# Side-chain replacements in a minibinder for an ArsR family regulator

The target is a bacterial regulatory protein of the ArsR family from Thiotrichales, possibly a single domain of it.

Target sequence: MSSITNFLKVISDKNRLIILYVLNKNTLCVCDIQKLISLTQGALSIQLKNLVTTGLLESFKQGKWVFYKLDKNIPKYQLNILNELFKQVDKDEEVQQIISRLEISEICKI

Starting minibinder sequence: HGPKDELREYLDGLLERVKKGADTKISARAFRKFTSDFAKKYKKFDAQDMAALADYFEDKADLYVENGGNEDLLEKIREVVYDFLDFQ

The two are predicted to dock like this:
């Protein structure tokens, strides 16, 4: 029960849900993710580390940049819940407009 | 002696109390209040950054309890806070 409530607590944050949504479709570095949300780079970096240690994101280093994507080992029930939430985010016009303006930095491309 | 050492010392003391069985929810609330006050006291330190550190502490402290007192989670808290301060 406690791991379920921890998962729900973690994803109930608007910024974290947007981050997860975008990283479901993309592998991005901090600078590109920061364009989508109103957090300082420091706060965003800490939140990304939090999501990694929660088991929702994984990171890897390529050159001097750290990239993030959804963890391939997310428990099946959590991934199913996330996918249902992402279907609702697909319908959110404000979020879709924010995401449509994303231009991935040439430096941060894999 | 400086602000960075003030935060390090507070964190280390708090983590030691958690290792000895202090209530993790009380400890997480204490850390959040400390970091909130810290950002008000020292302009160099951004309030969003401090809130993110408090979030990290709370979430890892919750996992610490769920995982039966896995001290690696407390060390991860210390690492994230110390790394943040090293880059300020």
């Amino acid at each position: 029960m406690s791991s379920i409530t921890n998962f729900l607590k973690v994803i109930s944050d608007k910024n974290r849900l947007i981050i997860l949504y975008v990283l479901n479709k993309n592998t991005l570095c901090v600078c590109d993710i920061q364009k989508l949300i109103s957090l300082t780079q420091g706060a965003l970096s800490i939140q990304l580390k939090n999501l990694v240690t929660t088991g929702l994101l994984e990171s890897f280093k390529q050159g001097k940049w750290v990239f993030y994507k959804l963890d391939k080992n997310i428990p099946k029930y959590q991934l199913n819940i996330l996918n249902e939430l992402f279907k609702q985010v697909d319908k959110d016009e404000e979020v879709q407009q924010i995401i449509s303006r994303l231009e991935i930095s040439e430096i941060c491309k894999i | 002696h400086g602000p960075k050492d003030e935060l390090r010392e507070y964190l280390d003391g708090l983590l030691e109390r958690v290792k000895k069985g202090a209530d993790t929810k009380i400890s997480a609330r204490a850390f959040r209040k400390f970091t909130s006050d810290f950002a008000k006291k020292y302009k160099k330190f951004d309030a969003q950054d401090m809130a993110a550190l408090a979030d990290y502490f709370e979430d890892k402290a919750d996992l610490y309890v769920e995982n039966g007192g896995n001290e690696d989670l407390l060390e991860k808290i210390r690492e994230v806070v110390y790394d943040f301060l090293d880059f300020q």

All structures and changes in binding described here are computed predictions, not measurements.

## 1. D46K

The first replacement, D46K, alters a binder loop where Asp46 only grazes the target's Thr40. It is predicted to be neutral, and the starting design remains the baseline. Lys46 rests against Thr40, and the binder's Tyr56 gains contact with the target's Ile46. Since reversing the charge matters so little, this position is probably peripheral.

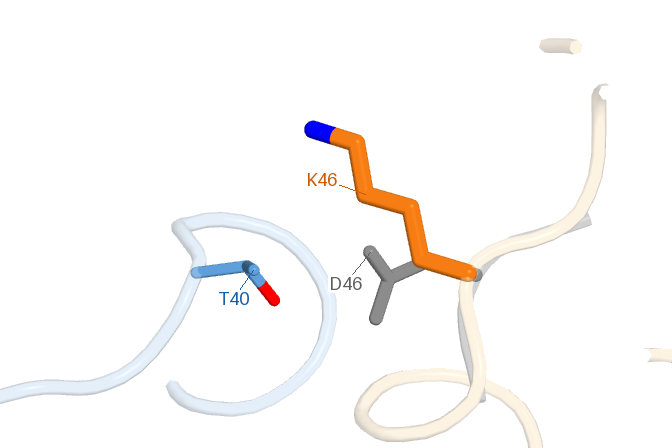
D46K beside the target's Thr40, with the old side chain in gray, the new one in orange and target residues in blue. Throughout, dashed lines are the polar contacts of just the one model drawn; the text follows the consensus of the predictions, so the two can differ.

## 2. L63K

Leu63, in the binder's third helix, lies against the target's Asn6. Replacing it with lysine is strongly disfavored by the calculation, and the design is discarded. No reliable bound arrangement emerges, so there are no new contacts to inspect. Plausibly, a positive charge is unwelcome on a surface that already carries the target's Lys9 and Arg16.

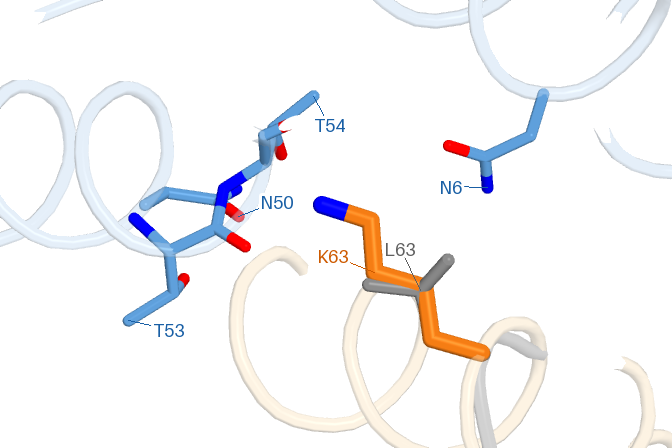
L63K overlaid on the baseline pose, with the target's Asn6, Asn50, Thr53 and Thr54.

## 3. K76R

K76R keeps the positive charge at a site in the binder's fourth helix that makes marginal contact with the target's Thr53. The replacement is predicted to impair binding and is not retained. Arg76 sits more fully against Thr53, so the contacts offer no clear explanation for the loss.

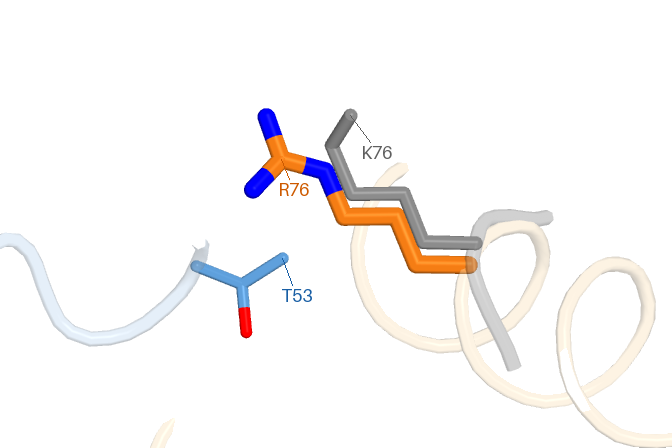
K76R next to the target's Thr53.

## 4. K60Q

In the binder's third helix, Lys60 lies against the target's Thr53 and hydrogen-bonds to Asn50, including its backbone, and to Thr53 and Thr54. K60Q substitutes a shorter, uncharged amide. The calculation strongly favors this design, which becomes the baseline.

Gln60 retains hydrogen bonding to Asn50 and packing against Thr53. Elsewhere, the binder's Ala52, Asp62 and Leu63 gain contact with the target's Gln47, Asn6 and Thr54, respectively. The binder's Asp59 loses its salt bridge to Lys9, and its Glu66 leaves Ser2. These shifts suggest that the helix settles better without a long, charged side chain here, whose hydrogen bonds may not have repaid the cost of shedding water.

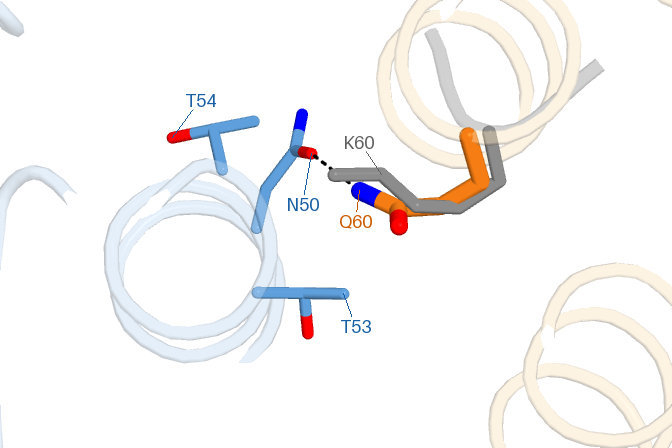
K60Q among the target's Asn50, Thr53 and Thr54.

## 5. Q48R

Gln48, early in the binder's third helix, meets a target loop, hydrogen-bonding to the backbone of Ser38 and Thr40 and nestling against Leu39 and Thr40. Its replacement by arginine is predicted to be deleterious, so the baseline stands. Arg48 merely brushes those residues and the target's Ala43. A long, charged side chain seems poorly suited to approaching this stretch of backbone.

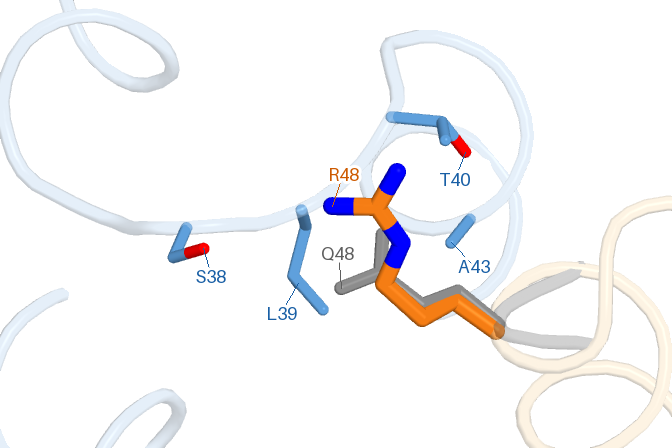
Q48R with the target's Ser38, Leu39, Thr40 and Ala43.

## 6. Q48E

Q48E preserves the shape of the binder's Gln48, which engages the target loop from Ser38 to Thr40, but turns its amide into a carboxylate. This too is predicted to impair binding and is set aside. Glu48 keeps contact with Leu39 and a hydrogen bond to the Thr40 backbone, but loses the bond to Ser38, while the binder's Ala52 parts from the target's Gln47. Unlike an amide, a carboxylate cannot donate a hydrogen bond, and the loop may tolerate neither sign of charge well.

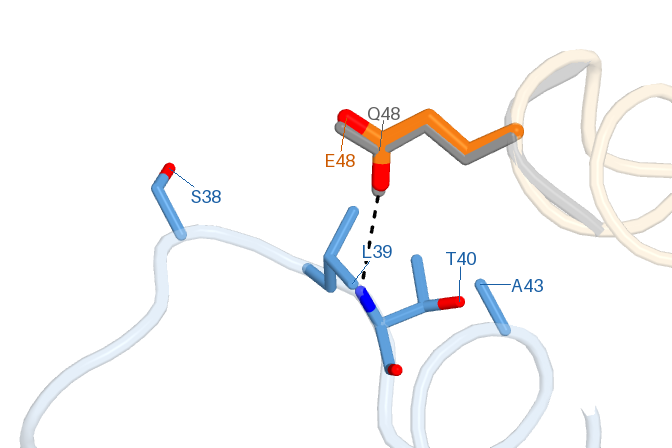
Q48E with the target's Ser38, Leu39, Thr40 and Ala43.

## 7. L73V

L73V shortens a side chain in the binder's fourth helix that only just reaches the target's Thr53. Predicted binding is essentially unchanged, and Leu73 stays in the baseline. Val73 has no persistent contact with the target, suggesting that the original contact contributes little.

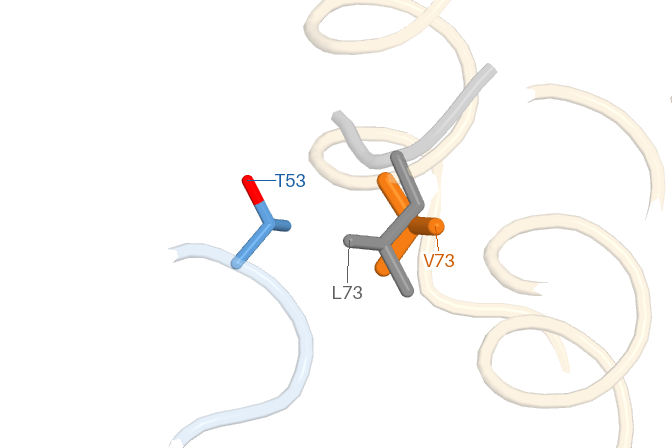
L73V near the target's Thr53.

## 8. Q48L and K76R

This design combines two binder replacements. Q48L removes the amide that bonds to the backbone of the target's Ser38 and Thr40, and K76R enlarges the residue that skims Thr53. The pair is predicted to be highly deleterious and is dropped.

The calculation cannot place the binder with confidence. Leucine may cover polar backbone groups without satisfying them. However, K76R was already disfavored alone on the earlier baseline, so the loss cannot be assigned wholly to Q48L.

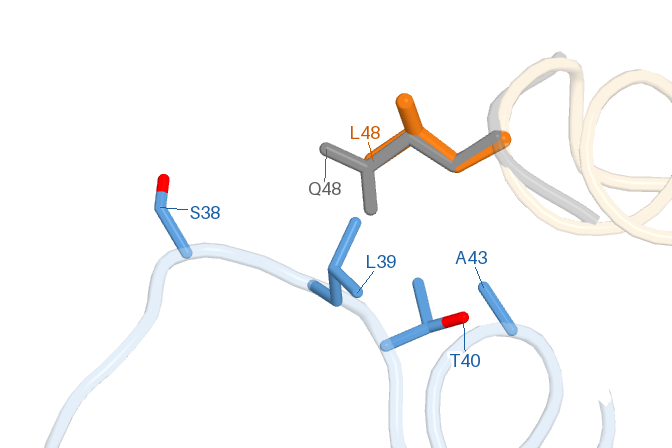
Q48L with the target's Ser38, Leu39, Thr40 and Ala43.

## 9. E66L

Late in the binder's third helix, Glu66 now touches the target's Ser3 and hydrogen-bonds to Asn6. A leucine here is disfavored by the calculation, leaving the baseline as it is. Leu66 lies against Ser2 and Asn6 but cannot form the hydrogen bond, and the binder's Ala52 and Asp62 lose contact with the target's Gln47 and Asn6, respectively. This polar patch apparently suits a polar partner better.

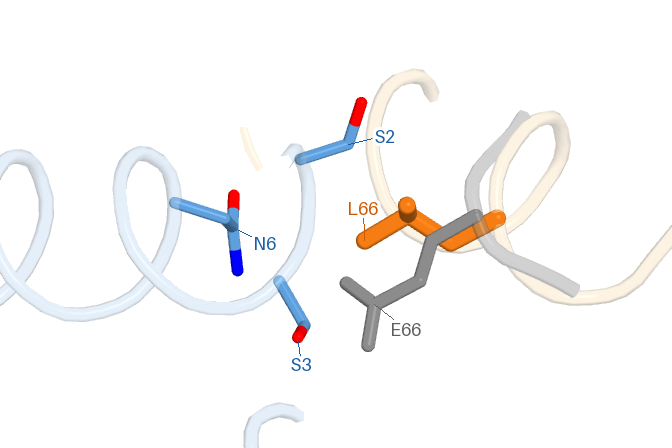
E66L facing the target's Ser2, Ser3 and Asn6.

## 10. N70D and F84W

N70D changes a binder loop residue with no stable target contact, while F84W enlarges an aromatic ring in the fourth helix that rests on the target's Ile46. Together they are predicted to improve binding, and both enter the baseline.

Asp70 likewise stays clear of the target, and Trp84 maintains the contact with Ile46. The broader indole ring may cover this hydrophobic side chain better, while the aspartate could act through overall charge or loop conformation. Neither replacement is tried alone, so their contributions cannot be separated.

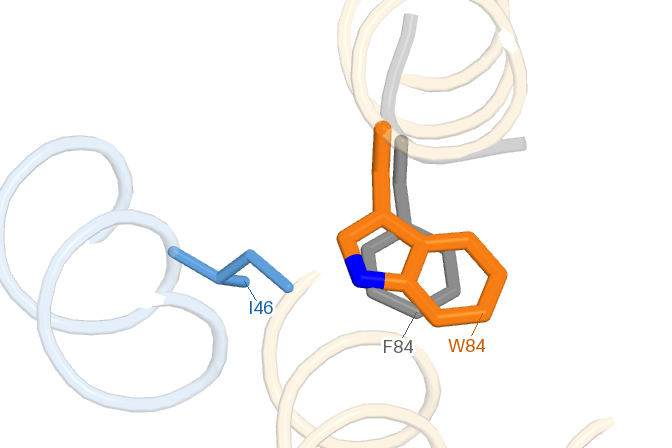
F84W against the target's Ile46.

## 11. D49R

Asp49, in the binder's third helix, hydrogen-bonds to the target's Thr40 and the backbone of Ala43, and sits close against Gly42. D49R is predicted to impair binding severely and is not carried forward. No dependable complex is obtained. The aspartate appears to cap the start of a target helix, where exposed backbone NH groups welcome a small, negatively charged acceptor. Arginine would offer the opposite charge and much more bulk.

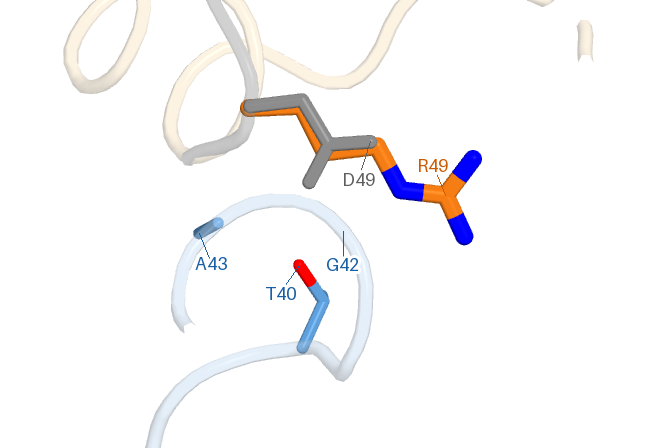
D49R superimposed on the baseline pose, with the target's Thr40, Gly42 and Ala43.

## 12. Q60T

Q60T further shortens the side chain at binder position 60, where glutamine hydrogen-bonds to the target's Asn50 and touches Thr53. The replacement is predicted to be beneficial, making this design the baseline.

Thr60 keeps only the packing against Thr53. However, the binder's Asp55 gains a salt bridge to the target's Arg16 and a backbone hydrogen bond with Asn50, and the binder's Tyr56 now reaches Thr53. As with K60Q, a smaller residue gives up hydrogen bonding of its own while its neighbors gain contacts, which suggests that it lets the helix approach more closely.

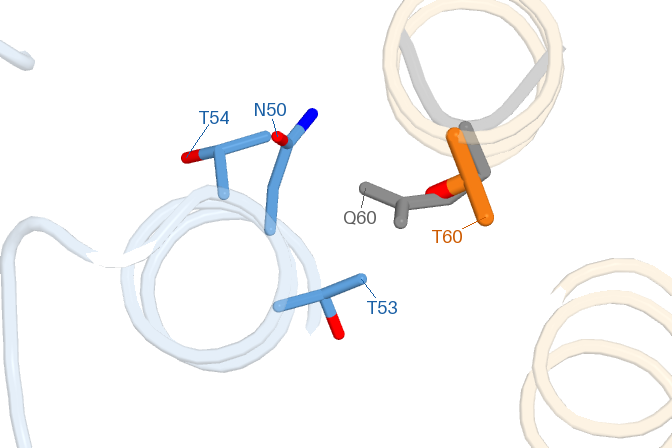
Q60T among the target's Asn50, Thr53 and Thr54.

## 13. D49W

D49W puts a large aromatic ring in place of the binder aspartate that engages the target's Thr40, Gly42 and Ala43. The calculation strongly disfavors it, and Asp49 is kept. The binder again lacks a credible docked position. Because tryptophan is uncharged, charge reversal is probably not the whole explanation for D49R: both replacements add bulk and remove the carboxylate.

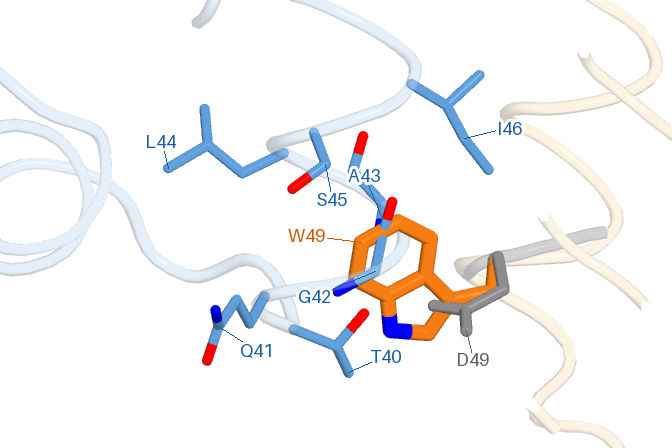
D49W overlaid on the baseline pose, with the target's Thr40 through Ile46.

## 14. Q48S and D59H

Both replacements lie in the binder's third helix. Q48S shortens the glutamine bonded to the target's Ser38 and Thr40. D59H replaces an aspartate that now forms a salt bridge with the target's Arg16, hydrogen-bonds to Asn50 and touches Val10 and Asn50. The combination is predicted to be neutral, and neither is adopted.

Ser48 only grazes Thr40 and Ala43. His59 gives up the salt bridge but keeps the other contacts and adds packing against the target's Lys9, while the binder's Asp55 loses its backbone hydrogen bond with Asn50. The new packing may offset these losses, or a small, uncharged polar residue at position 48 may simply cost little. Either way, glutamine there does not appear indispensable.

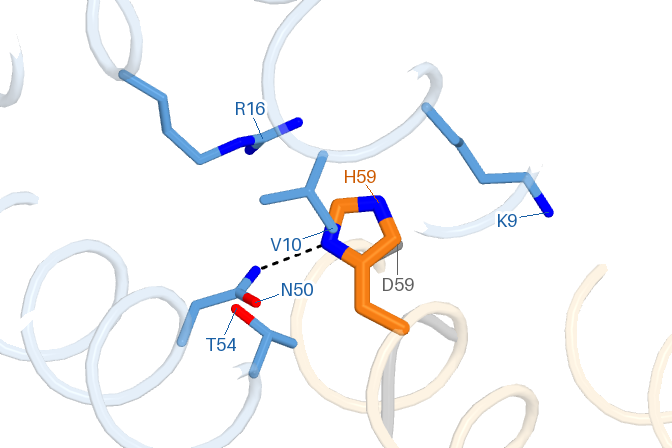
D59H with the target's Lys9, Val10, Arg16, Asn50 and Thr54.

## 15. E58K and L63H

In the binder's third helix, E58K reverses the charge of a residue that lies along the target's Lys9 and forms a salt bridge with it. L63H replaces the leucine that now touches the target's Thr53. This design is predicted to be highly deleterious and is abandoned.

Its binding mode is too uncertain to interpret. Lys58 could repel Lys9, and His63, like the earlier lysine, puts a polar group where a hydrophobic one may be preferred. Either or both could be responsible.

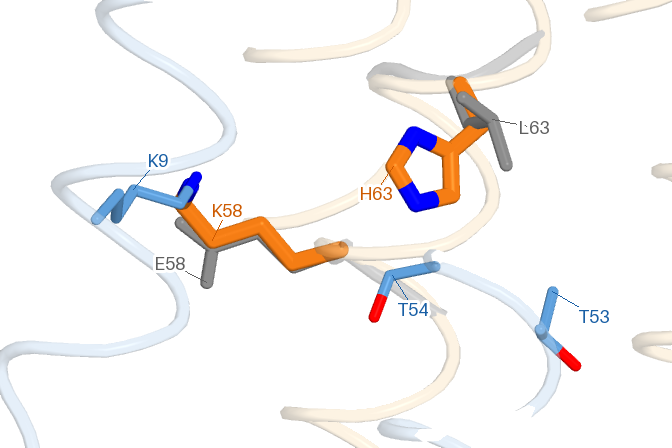
L63H and E58K superimposed on the baseline pose, with the target's Lys9, Thr53 and Thr54.

## 16. D49R and T60M

Here D49R removes the binder carboxylate facing the target's Thr40, Gly42 and Ala43, and T60M lengthens the residue resting on Thr53. Binding is predicted to be greatly impaired, so the baseline holds. No well-defined complex results. D49R alone had the same effect on the preceding baseline and probably suffices to explain this, leaving the effect of methionine unknown.

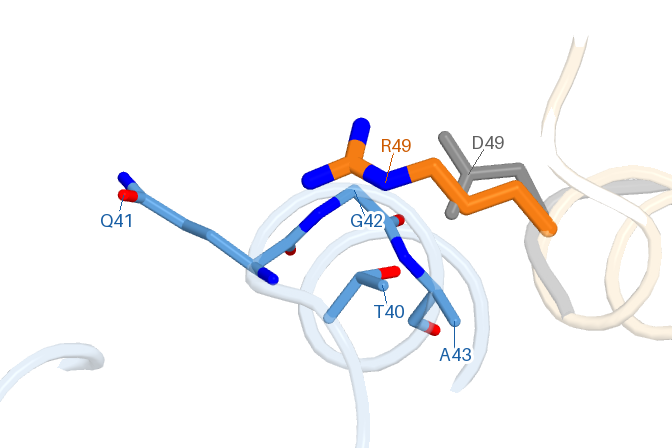
D49R overlaid on the baseline pose, with the target's Thr40 through Ala43.

## 17. L53S and D59E

L53S removes a leucine in the binder's third helix that contacts the target's Ile46. D59E lengthens the acid in the same helix that engages the target's Val10, Arg16 and Asn50. The pair is disfavored by the calculation and is not kept.

Ser53 scarcely reaches Ile46, although the binder's Val80 gains contact with it. Glu59 preserves the salt bridge, the hydrogen bond and the Val10 contact, but no longer packs against Asn50, and the binder's Asp55 loses its backbone hydrogen bond with that residue. Poorer hydrophobic cover of Ile46 is a plausible cause, though the longer acid may also contribute.

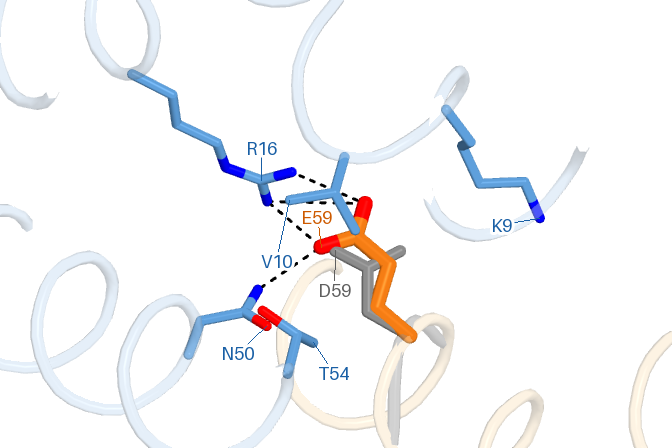
D59E with the target's Lys9, Val10, Arg16, Asn50 and Thr54.

## 18. D46Y and E58M

D46Y alters the binder loop residue that brushes the target's Thr40, and E58M removes the third-helix carboxylate paired with the target's Lys9. The calculation finds little difference, and the baseline is retained.

Tyr46 lies against Thr40, Met58 keeps the packing along Lys9 without the salt bridge, and the binder's Asp49 gains packing against the target's Ala43. The salt bridge thus seems dispensable, unless the added contacts compensate for it.

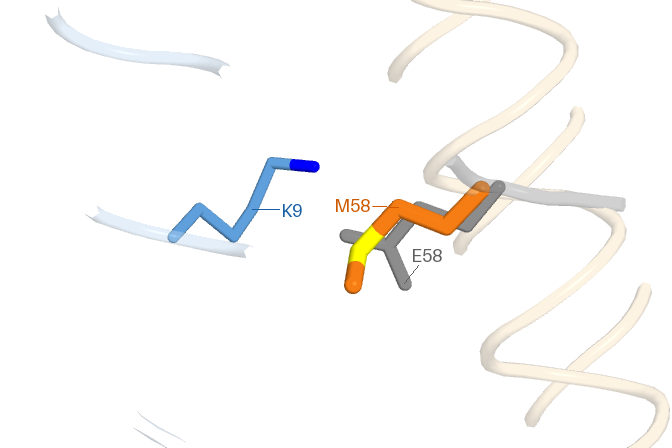
E58M beside the target's Lys9.

## What the target asks of a binder

The best design is design 12, which differs from the start by K60T, N70D and F84W. It has a confidently modelled interface and is predicted to bind far better than the starting design.

Final sequence: HGPKDELREYLDGLLERVKKGADTKISARAFRKFTSDFAKKYKKFDAQDMAALADYFEDTADLYVENGGDEDLLEKIREVVYDWLDFQ

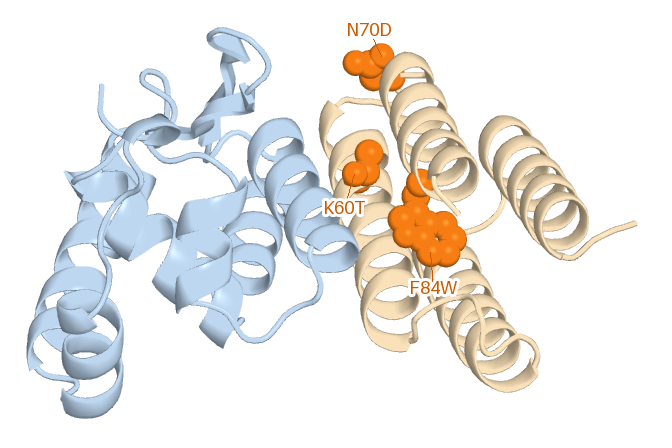
The final complex, with the target in pale blue, the binder in pale orange and side chains that differ from the start as orange spheres.

The binder's third helix carries most of the modelled interface. At one end, the predictions favor Asp49 against the target's Thr40, Gly42 and Ala43, and an uncharged polar residue at position 48, with glutamine the best supported. In the middle, they favor hydrophobic cover for the target's Ile46, supplied by the binder's Ala52, Leu53 and Trp84, although tryptophan's benefit is seen only together with Asp70. The clearest predicted gains come at position 60, where a short, uncharged side chain faces the target's Thr53 alongside the binder's Tyr56 and Leu63.

The target's Lys9 and Arg16 are met by the binder's Asp55, Glu58, Asp59 and Asp62, although the salt bridges at 58 and 59 can each be lost in a paired replacement with little predicted change. At the far end, the binder's Glu66 is favored over leucine beside the target's Asn6. Binder positions 46 and 73 appear tolerant.

The predictions argue against bulky residues at binder position 49, charged ones at 48, lysine at 60 or 63, and arginine at 76. Paired replacements add less certain warnings against leucine at 48, serine at 53, lysine at 58 and histidine at 63.